Changing a minibinder against a thioesterase

The target is a thioesterase from Gammaproteobacteria.

Target sequence: MKHEKVFPELCDGIEIKKDMCDYNGHMNVLFYFKIFIDNLETYYENELGFSKEYFSKGFSSFSLEDNIRYLKECKINQVVSTRFRLHSINKKLIHLVSIMINESNEVCSIYETVIAHIDMTKRKTVNMEGRFFENIKIICERHNETEINLPLKLSIKPVS

Starting binder: SRRDLLRRILRSLLKFFRSNGRLPRYTLRSTDDEITIRIRVRPFGSDPGIEYEIEITEKNGEIEVRIIYRLVN

The predicted pose of the binder on its target:
């Protein structure tokens, strides 16, 4: 319950399979990262607007920095899920925070990313404009109705 | 060893970033309670690529991976 308020967006549980693990049955650190990224893909497209249309207009959503903390082992046959929030936004950048949760409701891993809105012709970060920016800002405001409850490693200058 | 653990983690992450399978040059910093590996990877290729800086730190059994991406000319 506490995680749901701080990280309102939930991604479906994933059972940890043998091919995700080392010979001791512990999930490989690459698969933690892969699960976080794969779980965000549909959300980026459908809710944040990083769609085919967005890319066809010459934009890209480009990660500037990722941070992954590995707190608890995840083992074969266990189920993990992720939850996330848009923690902070400015006109150029989005700071997203995601947690990986086991069946005991314990945080096994924390993922943070700072994503830039890139003009691919100019090859630089540019302002998000109009309704595109305002829709993402509304999501971020909704996610921040509850204060973050863990220390963060990344930061951006928020919209004032 | 903790050094060997960090090397295995780095190799796994490099597979994800489509490295050529060789471990690029890296720096290692070690104290009594912390080991850090830092590596800079530049894609081999024709078009402007992405430079990766990967820092893996182990302290008190916790592992932190920091990845910085730069769009290069």
């Amino acid at each position: 319950m506490k995680h749901e308020k701080v990280f309102p967006e939930l991604c479906d549980g994933i059972e940890i399979k043998k091919d995700m693990c080392d010979y001791n049955g512990h999930m490989n650190v690459l698969f933690y990262f892969k699960i976080f990224i794969d779980n965000l893909e549909t959300y980026y497209e459908n809710e944040l607007g990083f769609s085919k249309e967005y890319f066809s207009k010459g934009f890209s959503s480009f990660s500037l920095e990722d941070n992954i903390r590995y707190l608890k082992e995840c083992k074969i046959n266990q189920v993990v899920s992720t939850r996330f929030r848009l923690h902070s936004i400015n006109k150029k950048l989005i700071h997203l925070v995601s947690i990986m949760i086991n069946e005991s409701n314990e945080v096994c891993s924390i993922y943070e990313t700072v994503i830039a809105h890139i003009d691919m012709t100019k090859r630089k970060t540019v302002n998000m404009e109009g309704r595109f920016f305002e829709n993402i800002k509304i999501i971020c405001e909704r996610h921040n109705e509850t204060e973050i409850n863990l220390p963060l490693k990344l930061s951006i200058k928020p919209v004032s | 060893s903790r050094r060997d653990l960090l090397r295995r983690i780095l190799r796994s992450l490099l597979k994800f970033f489509r490295s050529n399978g060789r471990l690029p040059r890296y720096t290692l910093r070690s104290t009594d309670d912390e080991i850090t590996i830092r590596i800079r990877v530049r894609p081999f290729g024709s078009d402007p690529g992405i430079e990766y800086e990967i820092e893996i730190t182990e302290k008190n059994g916790e592992i932190e991976v920091r990845i910085i991406y730069r769009l290069v000319n």

Every structure and binding outcome here comes from computation rather than experiment.

1. Does the S12V/E62W/I63Q/I67A mutant gain or lose affinity relative to the starting binder, our first incumbent? It is predicted to lose a great deal. In the incumbent, binder I63 rests against target Y70, and the backbones of binder I63 and I67 pair with target Y70 and D66. The mutant cannot be placed reliably on the target, so its contacts are unknown. Removing strand-favoring isoleucines may undermine the pairing, but no single change can be blamed.

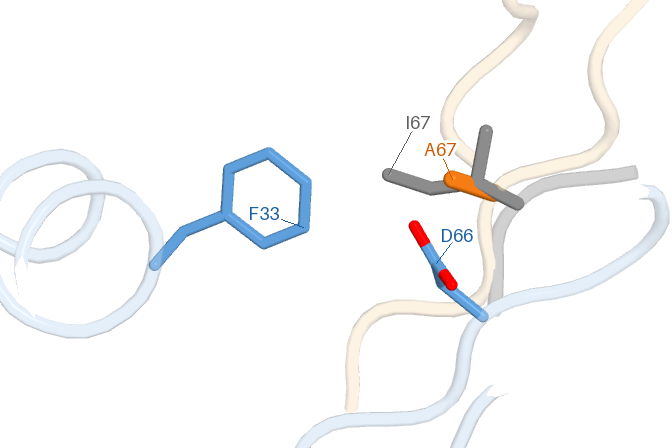
Binder change I67A beside target F33 and D66, with the old side chain gray, the new one orange and target residues blue. The close-ups each come from a single predicted structure, whose polar contacts are dashed; some don't hold up in repeat predictions, and the text doesn't count them.

2. Does I9Y/S12F/I63K/V65S bind more tightly or more loosely than the incumbent? More loosely, the prediction says. Binder K63 and S65 preserve the backbone pairing, and S65 adds a hydrogen bond to target Y70. However, binder Y9 loses the contact I9 makes with target V29, and binder F16 and F17 come away from target F33. The bulkier helix residues may fit poorly here.

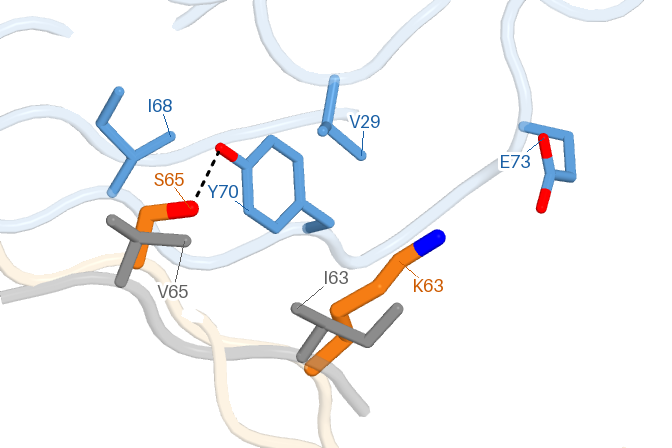
Binder changes V65S and I63K with target V29, I68, Y70 and E73.

3. Is I9M/V65Q/L71M deleterious to binding? No, it is predicted to be advantageous, and it becomes the incumbent. Binder M9 keeps the contact with target V29 and also reaches target Y70, to which binder Q65 adds a hydrogen bond. Binder M71 stays against target F62 but lets go of R123, and some packing on target F33 and E65 disappears. Longer, flexible side chains gathering around target Y70 plausibly outweigh those losses, though the credit belongs to the set.

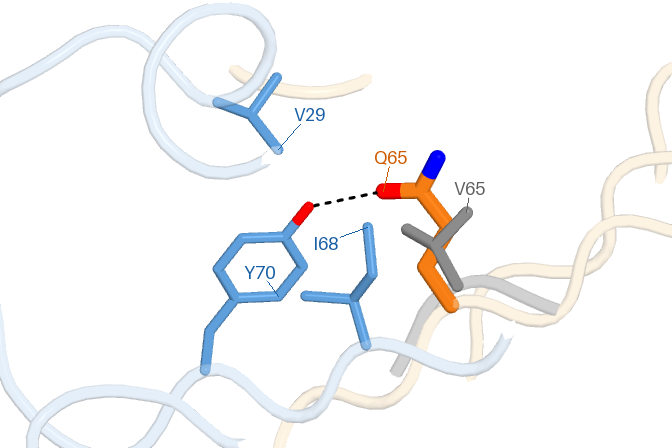
Binder change V65Q with target V29, I68 and Y70.

4. Does the S12Q mutant gain or lose affinity? Neither; predicted affinity is about the same, and the incumbent stays. On the binder helix, S12 hydrogen-bonds to target N28. The longer glutamine instead lies against N28 and bonds to the backbone of target V29, apparently an even trade.

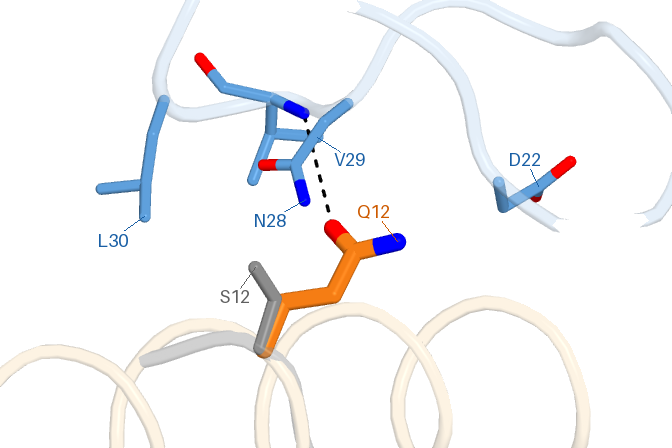
Binder change S12Q with target D22, N28, V29 and L30.

5. Is binding tighter or looser with L5W/S12Q/Y52Q/E64T? Tighter, as modelled, and all these changes carry forward. Binder L5 has no lasting contact, whereas the broad ring of W5 lies across target Y70, L71, K72 and E73. Binder Q12 again bonds to the backbone of target V29, and binder position 52 stays out of contact. Binder T64 keeps target R69 but gives up E64's bonds to target N67 and K153. Elsewhere, binder E62 takes over the salt bridge to K153, binder R2 bonds to the backbone of target L71, and binder L13 meets target V29. The tryptophan is a tempting explanation, but it is not tested alone.

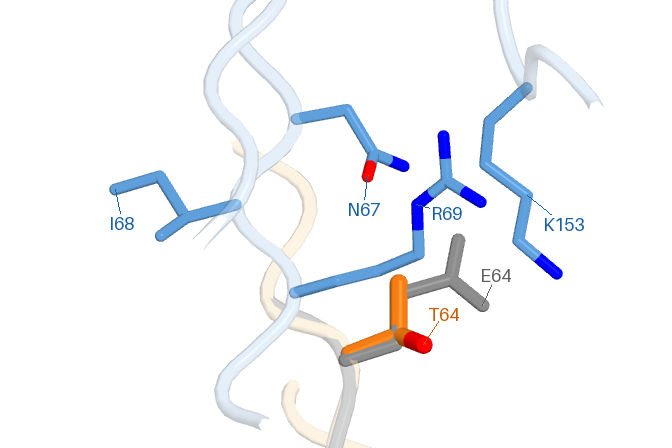
Binder change E64T with target N67, I68, R69 and K153.

6. Does E62I harm binding? No, it is computed to be neutral, and the incumbent keeps E62. On the binder's fourth strand, isoleucine forfeits the salt bridge to target K153 but still touches target R69 and adds target L71. Binder L13 also slips off target L30. Either the new packing compensates, or the lost contacts are worth little.

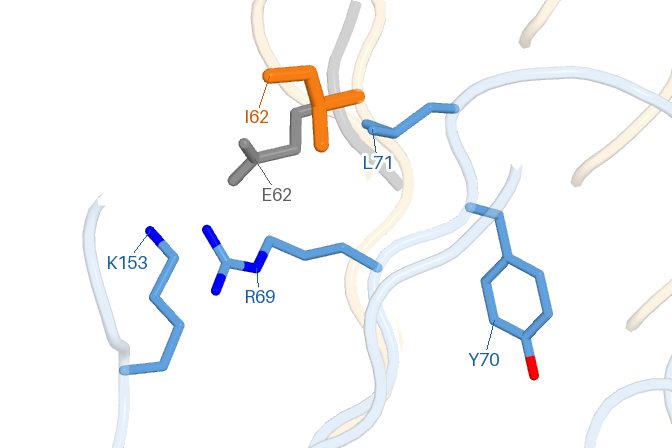
Binder change E62I with target R69, Y70, L71 and K153.

7. Does affinity rise or fall with W5F/L13A/Q65R/M71Q? It falls sharply in the prediction, and no trustworthy complex emerges. Every replaced residue has a job in the incumbent: W5 covers target Y70 through E73, L13 meets target V29 and L30, Q65 bonds to target Y70, and M71 sits against target F62 and I118. Stripping nonpolar surface from several patches while adding a charge may be too much, though there are no new contacts to check this against.

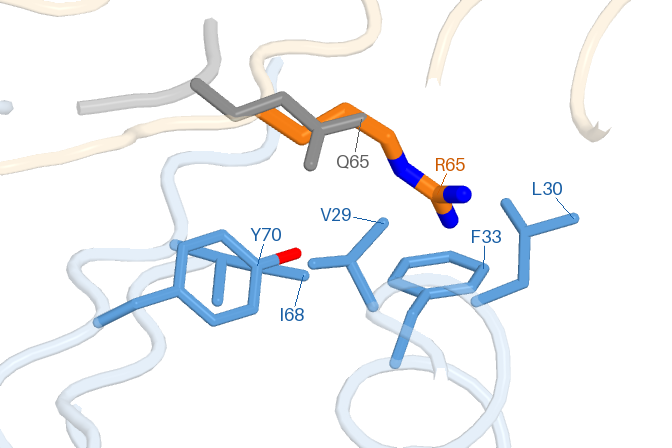
Binder change Q65R with target V29, L30, F33, I68 and Y70.

8. Does I63K hold the target more tightly or more loosely? Neither; it is expected to bind about as well, so the incumbent stands. Binder K63 loses isoleucine's packing against target Y70 but retains the backbone hydrogen bond, while binder R2 and W5 shed contacts around target L71 and K72. The backbone seems to matter more than the side chain at this strand position.

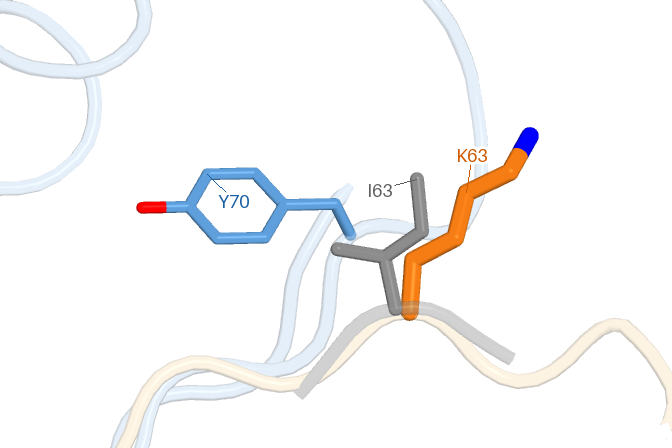
Binder change I63K with target Y70.

9. Is E62A/Q65H/R66I deleterious? Yes, severely so in the model, which finds no dependable binding arrangement. These strand changes remove the side chains that form salt bridges with target K153 and E65, along with the glutamine that bonds to target Y70. Since binder E62 can lose its charge at little cost in mutant 6, suspicion leans toward positions 65 and 66, without proof.

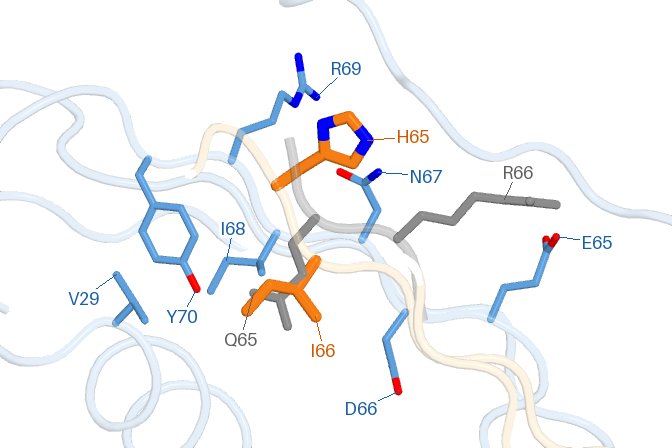
Binder changes Q65H and R66I with target V29 and the stretch from E65 to Y70.

10. Does the I68Y/Y69S/R70A mutant gain or lose affinity? It loses predicted affinity. Binder Y68 touches target E65 just as isoleucine does, and binder position 70 only grazes target F62 either way. Binder S69 keeps the backbone bond to target L64 and the contact with F62, but lacks tyrosine's packing on target S63 and D66 and its hydrogen bond to D66. The missing tyrosine is the likeliest cause, despite a new contact between binder I67 and target F33.

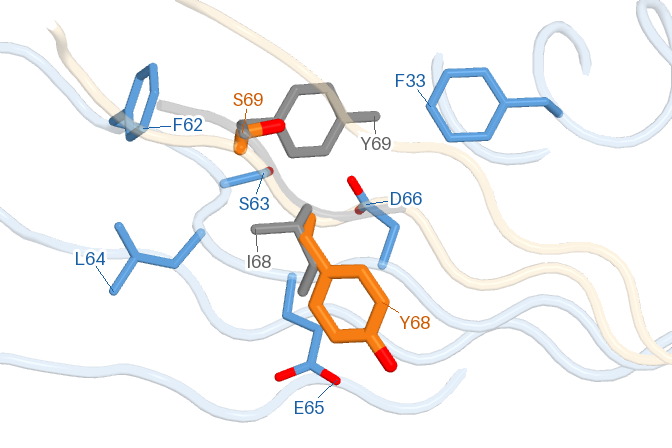
Binder changes Y69S and I68Y with target F33 and the stretch from F62 to D66.

11. Would E62K/R66K/R70H/M71F bind more tightly or more loosely than the incumbent? Far more loosely, by prediction. Binder K62 leaves target R69 and K153, as one might expect of a positive charge facing others. Binder K66 still touches target E65 but without arginine's salt bridge, binder H70 makes no stable contact, and binder F71 keeps target F62 while losing I118. Poorer charge pairing and poorer packing may both contribute.

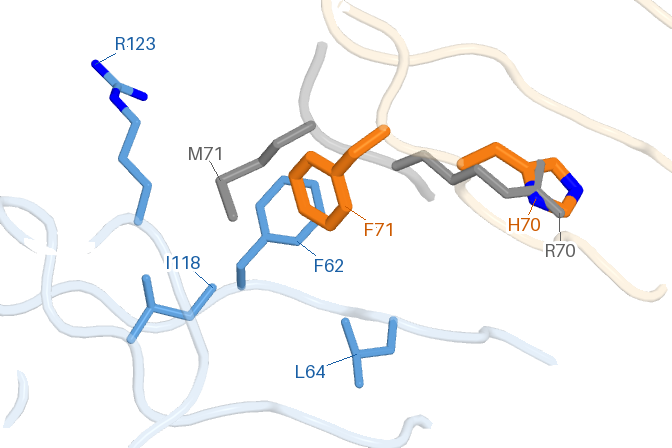
Binder changes M71F and R70H with target F62, L64, I118 and R123.

12. Is F16Y detrimental to binding? No, it brings a large predicted gain and becomes the incumbent. Both rings rest on target L30 from the binder helix, and the added hydroxyl shows no hydrogen bond to the target. The new contact is elsewhere, a salt bridge from binder loop residue D47 to target R123. The binder may settle a little differently, but the local contacts do not explain the gain.

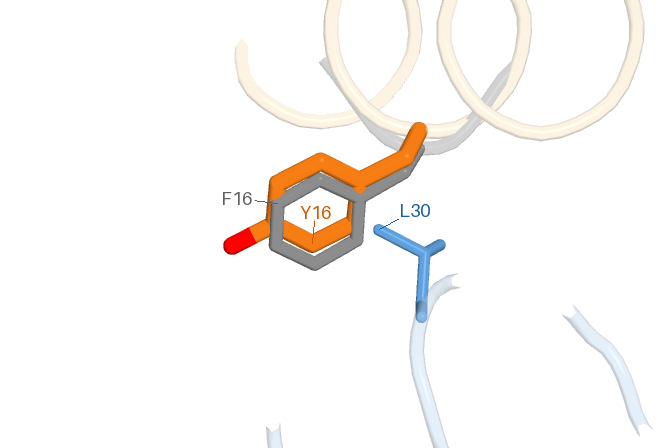
Binder change F16Y with target L30.

13. Does F44K raise or lower affinity? It lowers the computed affinity. Neither side chain at this binder loop position makes lasting contact with the target, yet binder D47 loses its bridge to target R123 and binder E62 comes off target R69. The phenylalanine may help shape the loop that presents D47.

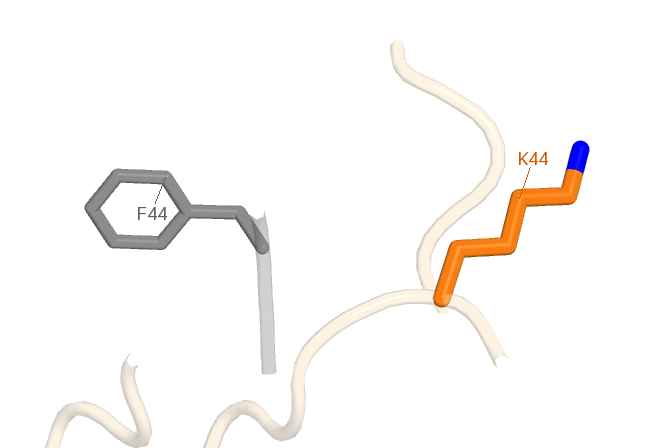
Binder change F44K, with the old binder laid onto the new pose and no target residue close enough to draw.

14. Does I35L tighten or loosen binding? Neither; the modelled binding is much the same, and the change is not kept. This position on the binder's second strand has no regular contact with the target before or after, so swapping similar nonpolar side chains probably disturbs little.

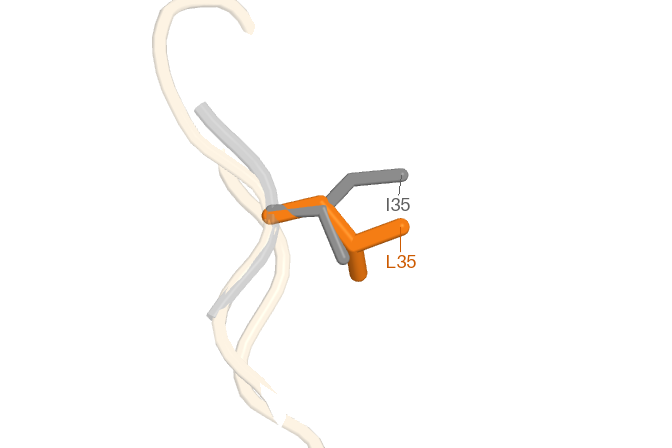
Binder change I35L, with no target residue near enough to show.

15. Does R2S/Y16M/D47Q hurt binding? Yes, it is predicted to be deleterious. The short binder S2 loses arginine's bond to the backbone of target L71, and neutral binder Q47 loses the bridge to target R123. Binder M16 still meets target L30, but binder L13 and M71 part from target L30 and R123, respectively. With contacts fraying in several places, the cost cannot be assigned to one change.

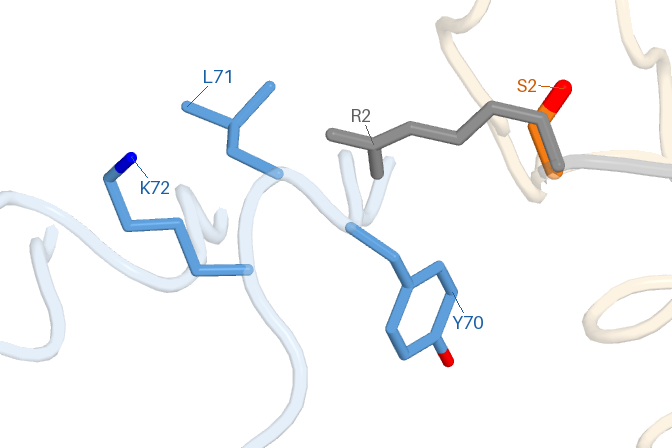
Binder change R2S with target Y70, L71 and K72.

16. Does the Q12E/I68F/V72L mutant gain or lose affinity? It is predicted to lose heavily. Binder E12 retains glutamine's contacts with target N28 and V29 but puts a negative charge near target D22. Binder F68 and L72 make much the same contacts as their predecessors, while target R123 trades its salt bridge with binder D47 for a hydrogen bond with binder N73. Charge repulsion and the lost bridge are plausible causes, though neither is isolated.

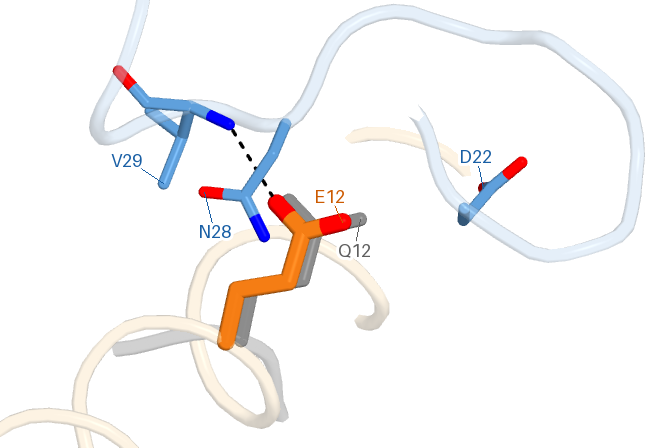
Binder change Q12E with target D22, N28 and V29.

17. Does N60G bind more tightly or more loosely than the incumbent? Neither; it is expected to bind about as well, and the incumbent remains. Neither asparagine nor glycine engages the target from this binder loop, which appears to tolerate the extra flexibility.

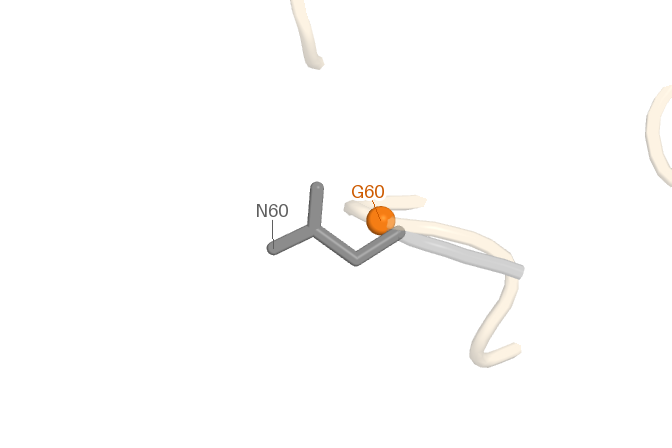
Binder change N60G, with no target residue within drawing range.

The best design overall is mutant 12, which carries L5W/I9M/S12Q/F16Y/Y52Q/E64T/V65Q/L71M. It is predicted to bind far better than the starting binder, and its interface is modelled with confidence.

Final binder: SRRDWLRRMLRQLLKYFRSNGRLPRYTLRSTDDEITIRIRVRPFGSDPGIEQEIEITEKNGEITQRIIYRMVN

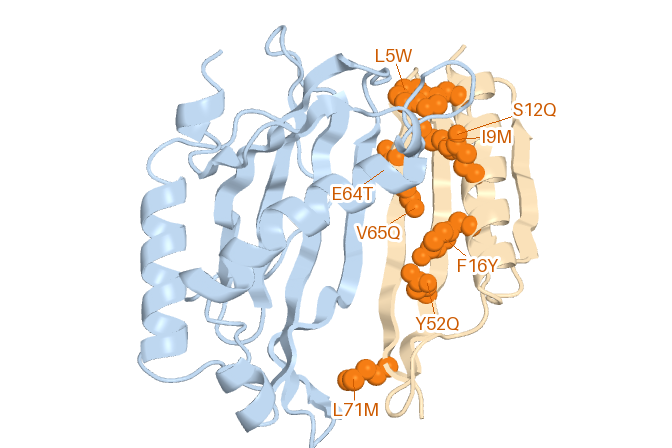
The whole final complex, with the target pale blue, the binder pale orange and side chains that differ from the start as orange spheres.

So what does this target want? The predictions favor a binder strand whose positions 63, 65, 67 and 69 pair backbone to backbone with target Y70, I68, D66 and L64. Along it, the favored combination has glutamine at 65 bonding to target Y70, arginine at 66 opposite target E65, tyrosine at 69 reaching target D66, and methionine at 71 against target F62 and I118. These side-chain preferences are inferred from grouped changes. Single changes show some freedom nearby, as binder position 62 accepts isoleucine and 63 accepts lysine.

On the binder helix, the predictions favor a broad aromatic at 5 over target Y70 through E73, flexible nonpolar side chains at 9 and 13 around target V29, and a neutral polar residue at 12. Tyrosine at 16, against target L30, is the only change that improves predicted binding when tried alone. In the binder loop, they favor keeping F44 and an acidic D47 facing target R123: every mutant that loses this bridge fares worse.

The modelled setbacks argue against an acid near target D22, a positive charge at binder position 62 facing target R69 and K153, and trimming binder L13, I67 or Y69 to a small side chain, although each of these is tried only alongside other changes.